The target is a HipA N-terminal domain-containing protein from Gammaproteobacteria, and the chain shown may be a single domain of it. The site spans several strands and their neighbouring loops. The binder is an antibody Fv with a heavy chain (HC) and a light chain (LC), numbered sequentially along each chain. All structures and binding effects described here come from computation, not from experiment.

Target sequence: MGRKVNVFMFGKLAGTIEEFNDQFAFTYSDNYKGKSVSLSLPIAQKTHLSKELHPYFTGLIPEGWLKKRFSEIQKIDERDTFGLLSANGADLLGAITVLPYVREHDSAKQVINT

Starting antibody: VH: QVQLQQSGPELVRPGASVKMSCKASGYTFTSYNMHWVKQRPGQALEWIGMIDPSNGVSTLNQKFRGKATLNVDKSSNTAYMQLSSLTSEDSAVYYCARLETPTAYWGQGTTLTVSS VL: DIQMTQSPASLSASVGETVTITCRASENIDNKLTWYQQKQGKSPQLLVYNADNLAEGVPSRFSGSGSGTQFSLKINSLQPEDFGGYFCQHSATVPRTFGGGTKLEVK

Here is the predicted structure of the unmutated complex.
Amino acid sequence: MGRKVNVFMFGKLAGTIEEFNDQFAFTYSDNYKGKSVSLSLPIAQKTHLSKELHPYFTGLIPEGWLKKRFSEIQKIDERDTFGLLSANGADLLGAITVLPYVREHDSAKQVINT
Amino acid sequence: QVQLQQSGPELVRPGASVKMSCKASGYTFTSYNMHWVKQRPGQALEWIGMIDPSNGVSTLNQKFRGKATLNVDKSSNTAYMQLSSLTSEDSAVYYCARLETPTAYWGQGTTLTVSS
Amino acid sequence: DIQMTQSPASLSASVGETVTITCRASENIDNKLTWYQQKQGKSPQLLVYNADNLAEGVPSRFSGSGSGTQFSLKINSLQPEDFGGYFCQHSATVPRTFGGGTKLEVK
């Protein structure tokens, strides 16, 4: 189906990003008790739909020369912002880490290995 | 207490359109997607789609593209579904539902009868 | 689309018996499987979410199990109020398909 990733905030699973054919959904984990990942993604709203990858996540991808370099090295189209986020999600600056999707039960192992 | 109150039964002719409503109460309307589900007599449930009330973005089952249109009115906490170009295959009970785990809340259903 | 194959389509049982209903997904849906009960003429009610978590207020005689593609709903020691319809649904992707349903009838 579409692509899906786990989103961690300060090492805790916050939710998932799921790509549908022409849309995206960010869904907070049922067990997440931390802060909203963004003011534009308030935790009070469990599932956020958007036609493009949500701008907060797009903004985590480096711009300019560095974005072009990641695109060239990783062979991911610069316009595939979800692909770039997924490929570089372990090395983002700040509180957010993006890792391959696994069930929530298994997700703690992902953070330990990064 | 979460409640989803749907509009009353509809009797319409083939080729017409219908718009049914689902009024939400007891929770913050914009915090949960609203789902729509079809159930023909004696048949399985079919997922029509969902809508994010905070921004009006909707996702439809491909089977219902061109048939169903989903909208919300945030000021009245009401979700709407319009069905177009009605045929006898559209005769069914239609539910709105809030289906985010760990809960599920369903409206009482709106019966649509398409008859010549 | 992910197909949900639910079996059996109908089932007769007596009060006090234990029954099992199954759903099979055509693709891996991890634990994204929900069970609903639906009485004749009523809207569905949630029984189990994420394959094996009992919804609030649901009696402990209900239990769900499975992951990946094979899932079961078990009802221990049937009570008179347990007869009716049962459906599974996946929420792994769009569209969110339902199983064909099981009608549980008193023998």
């Amino acid at each position: 189906m579409g692509r899906k990733v786990n989103v961690f905030m300060f090492g805790k699973l916050a939710g998932t990003i799921e790509e549908f054919n022409d849309q995206f959904a960010f869904t907070y984990s049922d067990n997440y008790k931390g802060k909203s990942v963004s003011l534009s993604l308030p935790i009070a709203q469990k599932t956020h739909l958007s036609k493009e990858l949500h701008p907060y996540f797009t903004g985590l991808i480096p711009e300019g020369w560095l974005k072009k370099r990641f695109s060239e090295i990783q062979k991911i189209d610069e316009r595939d912002t979800f692909g770039l986020l997924s490929a570089n999600g372990a090395d983002l600056l700040g509180a957010i880490t993006v890792l391959p999707y696994v069930r929530e039960h298994d997700s703690a192992k992902q953070v330990i290995n990064t | 207490q979460v409640q989803l109150q749907q509009s009353g039964p509809e009797l319409v002719r083939p080729g017409a359109s219908v718009k049914m409503s689902c009024k939400a109460s007891g929770y913050t309307f914009t915090s949960y997607n609203m789902h729509w589900v079809k159930q023909r007599p004696g048949q399985a449930l079919e997922w029509i789609g969902m809508i994010d009330p905070s921004n009006g973005v909707s996702t439809l089952n491909q089977k219902f593209r061109g048939k169903a249109t989903l909208n919300v009115d945030k000021s009245s906490n009401t979700a709407y579904m319009q069905l177009s170009s009605l045929t006898s295959e559209d005769s069914a009970v239609y539910y709105c539902a809030r289906l985010e785990t760990p809960t599920a809340y369903w409206g009482q259903g709106t019966t649509l009868t398409v008859s010549s | 689309d992910i197909q949900m194959t639910q079996s059996p389509a109908s089932l007769s049982a007596s009060v006090g018996e234990t029954v099992t209903i199954t759903c099979r997904a055509s693709e891996n849906i991890d634990n994204k499987l929900t069970w609903y009960q639906q009485k004749q003429g009523k809207s569905p009610q949630l029984l189990v979410y994420n394959a094996d978590n009992l919804a609030e207020g649901v009696p402990s005689r209900f239990s769900g199990s499975g992951s990946g593609t094979q899932f079961s709903l078990k009802i221990n020691s049937l009570q008179p109020e347990d007869f009716g319809g049962y459906f599974c649904q996946h929420s792994a992707t769009v569209p969110r398909t339902f199983g064909g349903g099981t009608k549980l009838e008193v023998k």

At the outset, the HC loops lie along the target's stretch from Ala44 to Lys51 and also reach its Gln23 and Asp30. The LC rests against the target's Met1, Phe20 and Arg103. Each candidate is made from the best design so far, the incumbent, and compared with it.

The first candidate has aspartate in place of LC Glu27, a CDR-L1 residue that only grazes the target's Met1. Predicted affinity is essentially unchanged, and the starting design stays. The shorter acid makes no lasting contact, which suggests that the original touch contributes little.

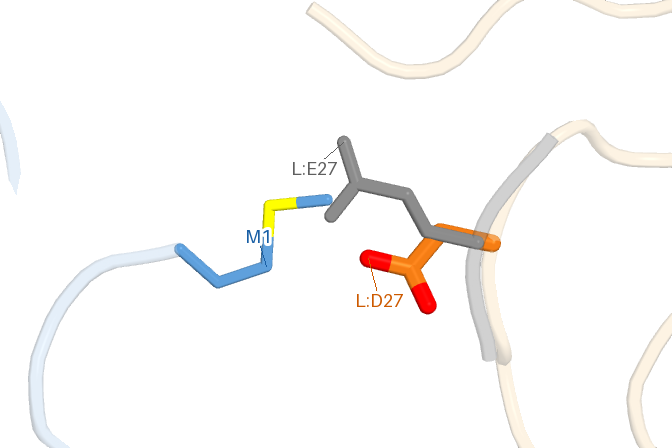
Aspartate in place of LC Glu27 near the target's Met1, with the old side chain gray, the new one orange and the target blue. Throughout, dashed lines are the polar contacts of just the one model drawn; the discussion ignores those that don't recur across predictions.

The next candidate combines aspartate in place of HC Asn33, tyrosine in place of HC Thr103 and leucine in place of LC Pro95. Asn33, in CDR-H1, packs against the target's Thr47, while the other two, in CDR-H3 and CDR-L3, have no stable contact. Predicted binding is far weaker, and the mutations are dropped. No reliable pose emerges. Burying a charge beside Thr47 could be costly, but the blame cannot be assigned to one mutation.

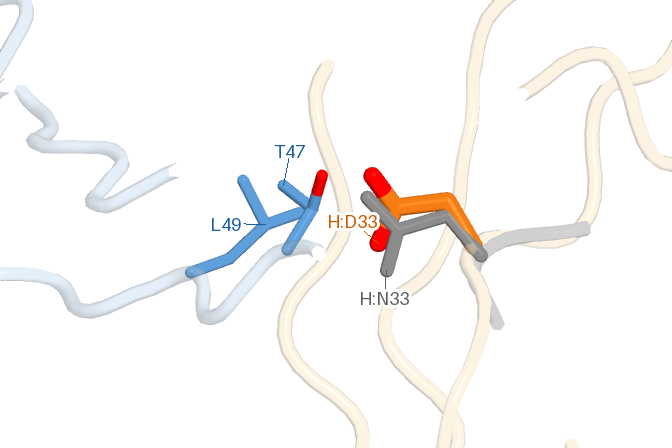
Aspartate in place of HC Asn33, overlaid on the incumbent's pose, with the target's Thr47 and Leu49.

Now take threonine in place of HC Pro53, in CDR-H2, with aspartate in place of LC Asn31, in CDR-L1. Neither original residue holds steadily to the target. The predicted effect is positive, and this pair becomes part of the incumbent. The new residues make no steady contact either, so direct contacts do not explain the gain. Altered loop flexibility or added negative charge might contribute.

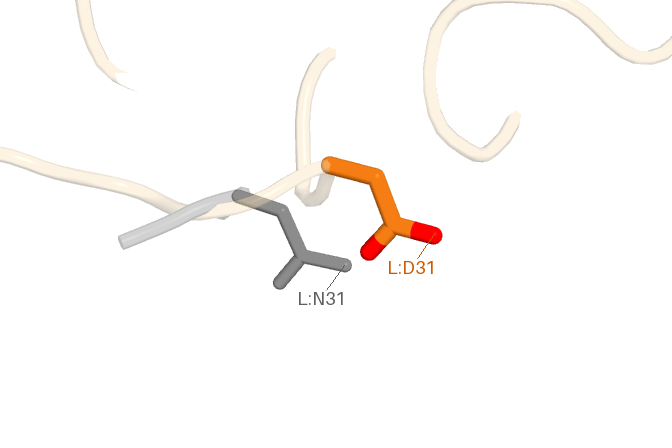
Aspartate in place of LC Asn31, with no target residue close enough to be drawn.

Arginine in place of LC Thr93 changes a CDR-L3 residue that brushes the target's Glu18. Predicted binding holds level, so threonine remains. Arginine also only brushes Glu18: putting opposite charges near each other does not guarantee a salt bridge.

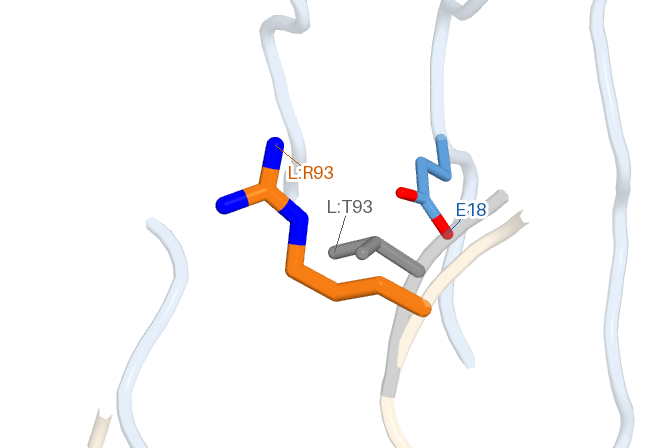
Arginine in place of LC Thr93 beside the target's Glu18.

Another candidate carries glutamine in place of HC Ser54, glutamine in place of LC Asp30 and aspartate in place of LC Val94. In the incumbent, Ser54 hydrogen-bonds to the target's Gln45, and Val94 packs against its Phe20. LC Asp30 hydrogen-bonds to the target's Tyr101 and lies against Arg103, forming a salt bridge. Predicted affinity falls sharply, and the candidate is discarded. Its pose is too uncertain to read. Neutralizing a salt-bridge partner and putting an acid against an aromatic ring are both plausible causes.

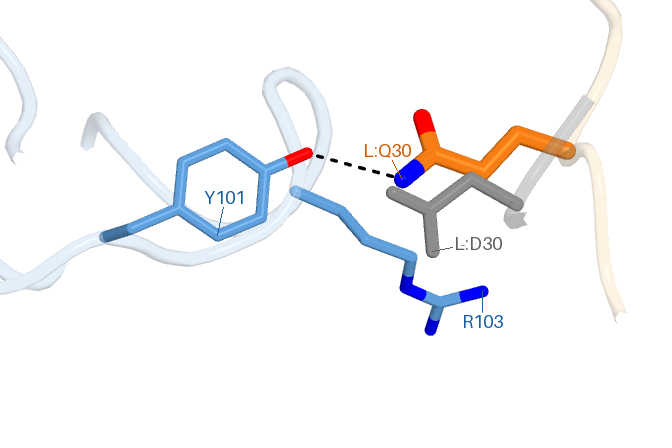
Glutamine in place of LC Asp30, with the target's Tyr101 and Arg103.

Glutamine in place of LC Asp30 is also tried with glutamate in place of HC Pro102 and serine in place of HC Ala104. These two CDR-H3 residues have no regular target contact, whereas LC Asp30 engages Tyr101 and Arg103. The combination is predicted to weaken binding greatly and is set aside. Again there is no dependable pose. The shared mutation casts suspicion on losing the LC Asp30 charge, although it is never tested alone.

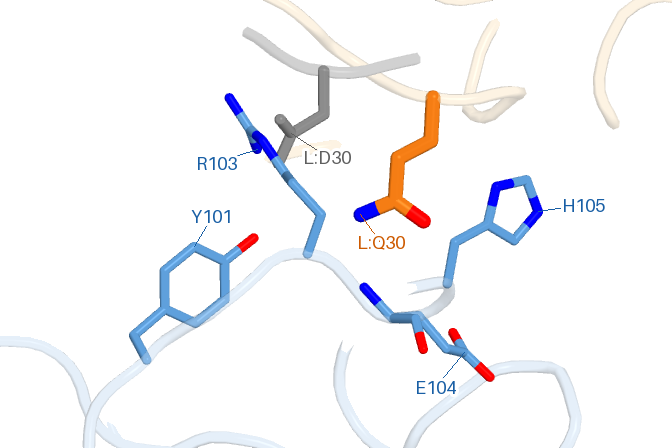
Glutamine in place of LC Asp30, with the target's Tyr101, Arg103, Glu104 and His105.

Consider arginine in place of LC Pro95 by itself. This CDR-L3 proline makes no sustained contact. Predicted affinity rises, and arginine is carried forward. It packs against the target's Phe20, while LC Thr93 settles against Glu18 and LC Val94 against Ala25. A hydrogen bond from LC Asn50 to the target's Asp30 is lost. The gain could come from the new side chain, or from releasing proline's backbone constraint so that the loop fits better.

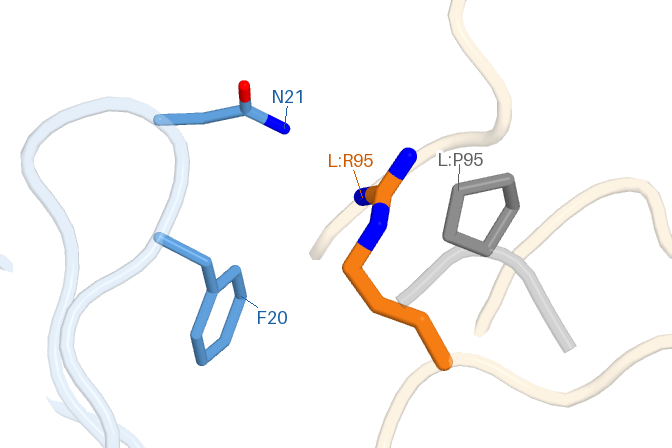
Arginine in place of LC Pro95, with the target's Phe20 and Asn21.

Next comes leucine in place of HC Asn33, which in this incumbent only skims the target's Gln45 and Thr47. The mutation is expected to enhance affinity and is kept. Leucine packs against Thr47 and Leu49. In addition, HC Met50 now meets the target's Phe20, and LC Val94 meets Glu18. A nonpolar side chain probably suits the methyl groups of Thr47 and Leu49 better than an amide does.

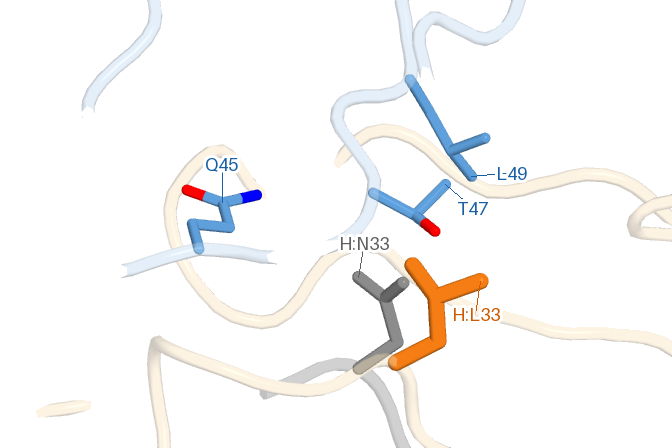
Leucine in place of HC Asn33, with the target's Gln45, Thr47 and Leu49.

The following candidate has valine in place of HC Ile51, alanine in place of HC Ser54 and tyrosine in place of LC Arg95. The original residues respectively graze the target's Leu49, hydrogen-bond to Gln45 and pack against Phe20. The predicted effect is neutral, and the incumbent stands. Valine still grazes Leu49 and tyrosine packs against Phe20, but alanine merely brushes Gln45, and LC Val94 loses its packing with Ala25. Unless the changes offset one another, neither the serine's hydrogen bond nor the arginine's charge is essential.

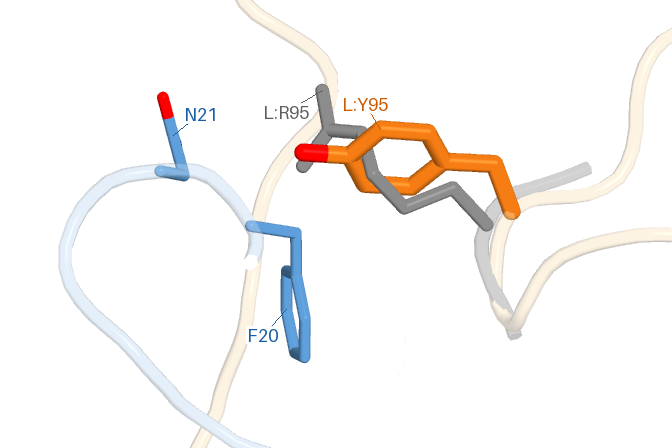
Tyrosine in place of LC Arg95, with the target's Phe20 and Asn21.

Now the mutations are threonine in place of HC Ser54, asparagine in place of HC Pro102 and glutamate in place of LC Lys32. Ser54 bonds to the target's Gln45, and the other two have no persistent contact. Predicted binding is stronger, and all three enter the incumbent. Threonine preserves the hydrogen bond, and asparagine stays clear of the target. LC Glu32 packs against Arg103 and forms a salt bridge with it. LC Asp31 gains a salt bridge to the same arginine, and HC Tyr32 packs against the target's Lys46. Reversing a positive charge near Arg103 is the likeliest explanation, though its share is not isolated.

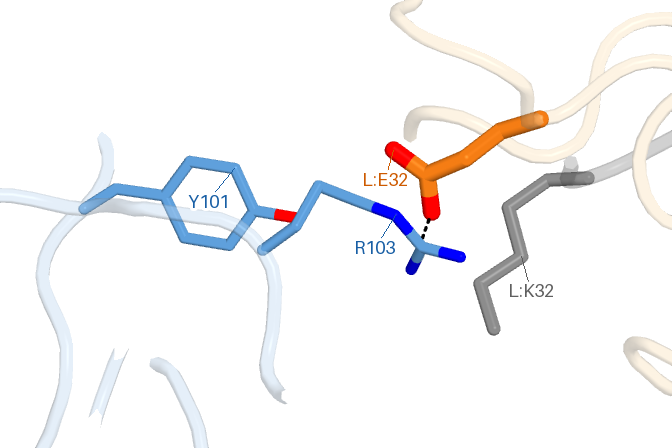
Glutamate in place of LC Lys32, with the target's Tyr101 and Arg103.

Asparagine in place of HC Asp52 keeps the shape of this CDR-H2 residue but removes its charge. The aspartate hydrogen-bonds to the target's Gln45 and to the backbone of Leu49, and also packs against Leu49. The predicted effect is strongly negative, so aspartate stays. Asparagine retains those contacts, and the only one lost is the distant packing of LC Glu32 on Arg103, which hardly explains so large a drop. Perhaps the carboxylate accepts stronger hydrogen bonds or holds the loop in shape.

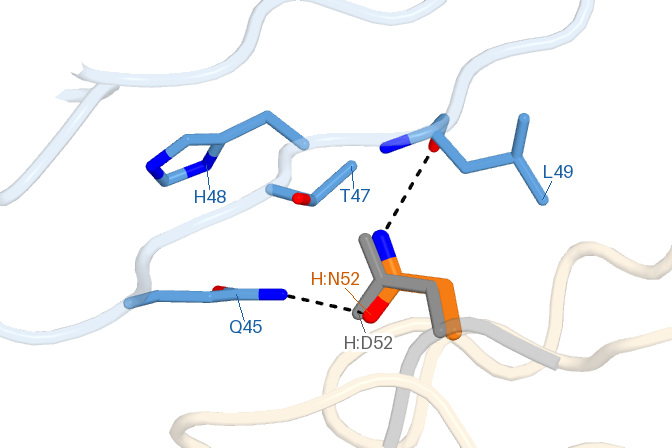
Asparagine in place of HC Asp52, with the target's Gln45, Thr47, His48 and Leu49.

A further candidate pairs leucine in place of HC Ser58 with alanine in place of LC Arg95. Ser58 bonds to the target's Gln23 through its own backbone, and Arg95 lies against Phe20. Predicted affinity scarcely moves, and neither mutation is adopted. Leucine keeps the backbone bond, which needs no particular side chain. Alanine makes no steady contact, while LC Glu27 gains a hydrogen bond to the backbone of Met1. The earlier gain at LC position 95 may therefore owe more to removing proline than to adding arginine.

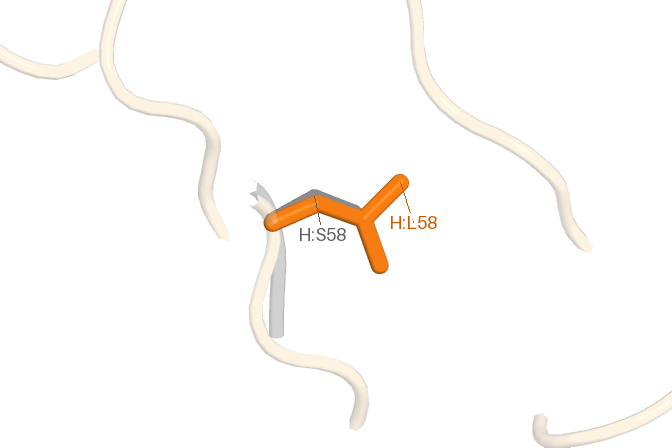
Leucine in place of HC Ser58, with no target residue near enough to be drawn.

Glutamine in place of LC Arg95 alters the residue against the target's Phe20 with no accompanying mutation. Predicted binding is about the same, and arginine is retained. Glutamine packs against the ring too, so positive charge appears unnecessary here.

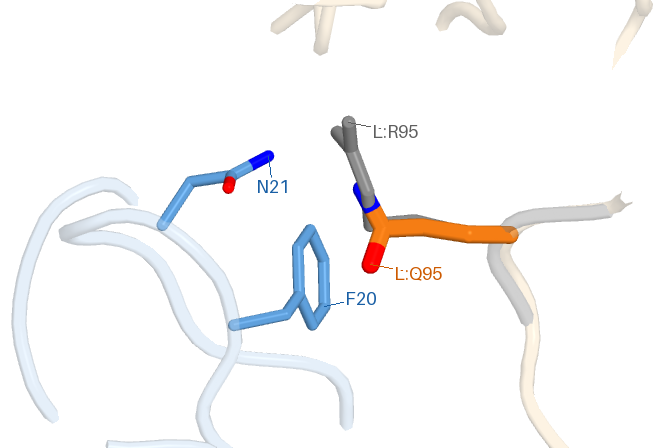
Glutamine in place of LC Arg95, with the target's Phe20 and Asn21.

Then come asparagine in place of LC Thr93, which lightly touches the target's Glu18, and serine in place of LC Arg95, the neighbour of Phe20. The pair is predicted to leave affinity much as it is, and the incumbent continues. Asparagine skims Met1 and Glu18, and even the small serine packs against Phe20. Both positions seem permissive.

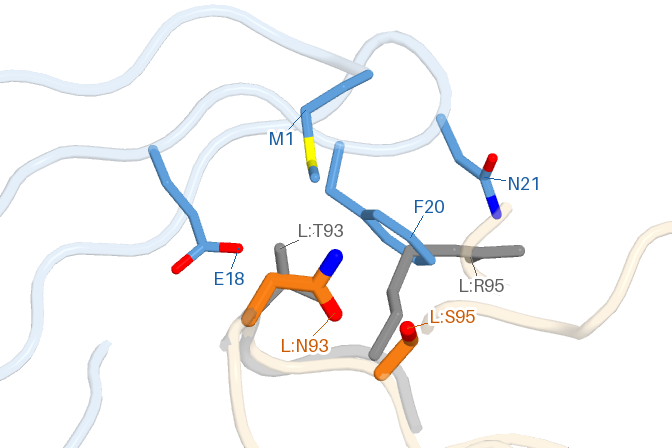
Serine in place of LC Arg95 and asparagine in place of LC Thr93, with the target's Met1, Glu18, Phe20 and Asn21.

Proline in place of LC Glu27 replaces a side chain that now packs against the target's Met1. There is no appreciable predicted effect, and glutamate stays. Proline makes only glancing contact with Met1, again suggesting that this edge of the interface matters little.

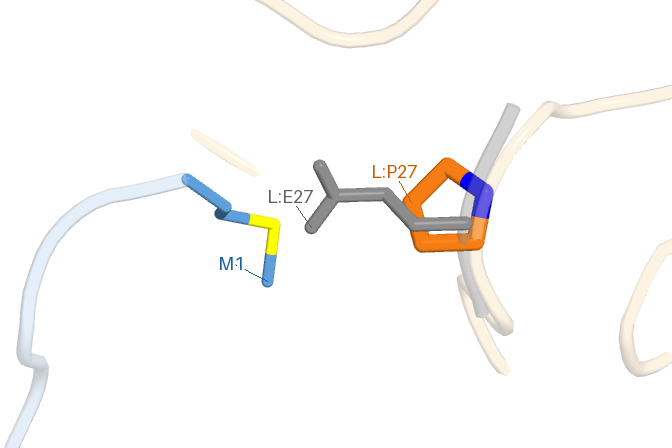
Proline in place of LC Glu27 near the target's Met1.

The best design overall is the incumbent carrying HC Leu33, Thr53, Thr54 and Asn102, together with LC Asp31, Glu32 and Arg95. Its predicted binding is far stronger than that of the starting antibody, and its interface is modelled with confidence.

Its sequence is: VH: QVQLQQSGPELVRPGASVKMSCKASGYTFTSYLMHWVKQRPGQALEWIGMIDTTNGVSTLNQKFRGKATLNVDKSSNTAYMQLSSLTSEDSAVYYCARLETNTAYWGQGTTLTVSS VL: DIQMTQSPASLSASVGETVTITCRASENIDDELTWYQQKQGKSPQLLVYNADNLAEGVPSRFSGSGSGTQFSLKINSLQPEDFGGYFCQHSATVRRTFGGGTKLEVK

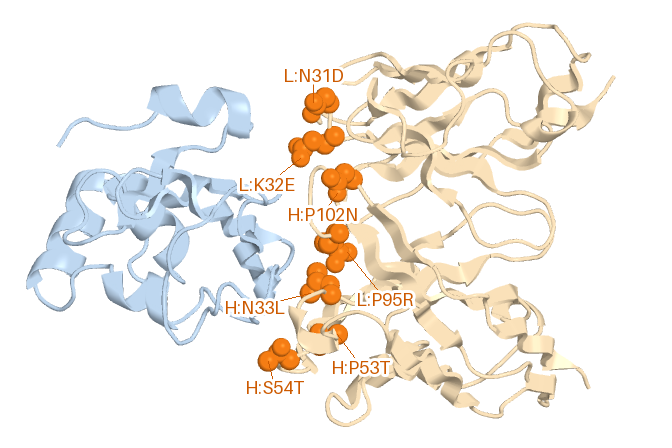
The whole final complex, with the target pale blue, the binder pale orange and the side chains that differ from the start as orange spheres.

The predictions favor a binder that serves three parts of this target. Along the stretch from Gln45 to Leu49, they favor aspartate at HC position 52, supported by hydrogen bonds from HC Thr54 and Asn55, and leucine at HC position 33 against Thr47 and Leu49. Around the target's Phe20, they favor nonpolar packing from HC Met50 and LC Val94, with a residue other than proline at LC position 95, where size and charge seem to matter little. Beside the target's Arg103, they favor acids at LC positions 30, 31 and 32, although that evidence comes from combined mutations. LC positions 27 and 93 tolerate the substitutions tried.

The clearest thing to avoid is neutralizing HC Asp52, where even its closest amide relative is predicted to weaken binding greatly. With less certainty, the predictions also argue against removing the charge of LC Asp30, keeping a lysine at LC position 32, or placing acids at the packing positions HC 33 and LC 94.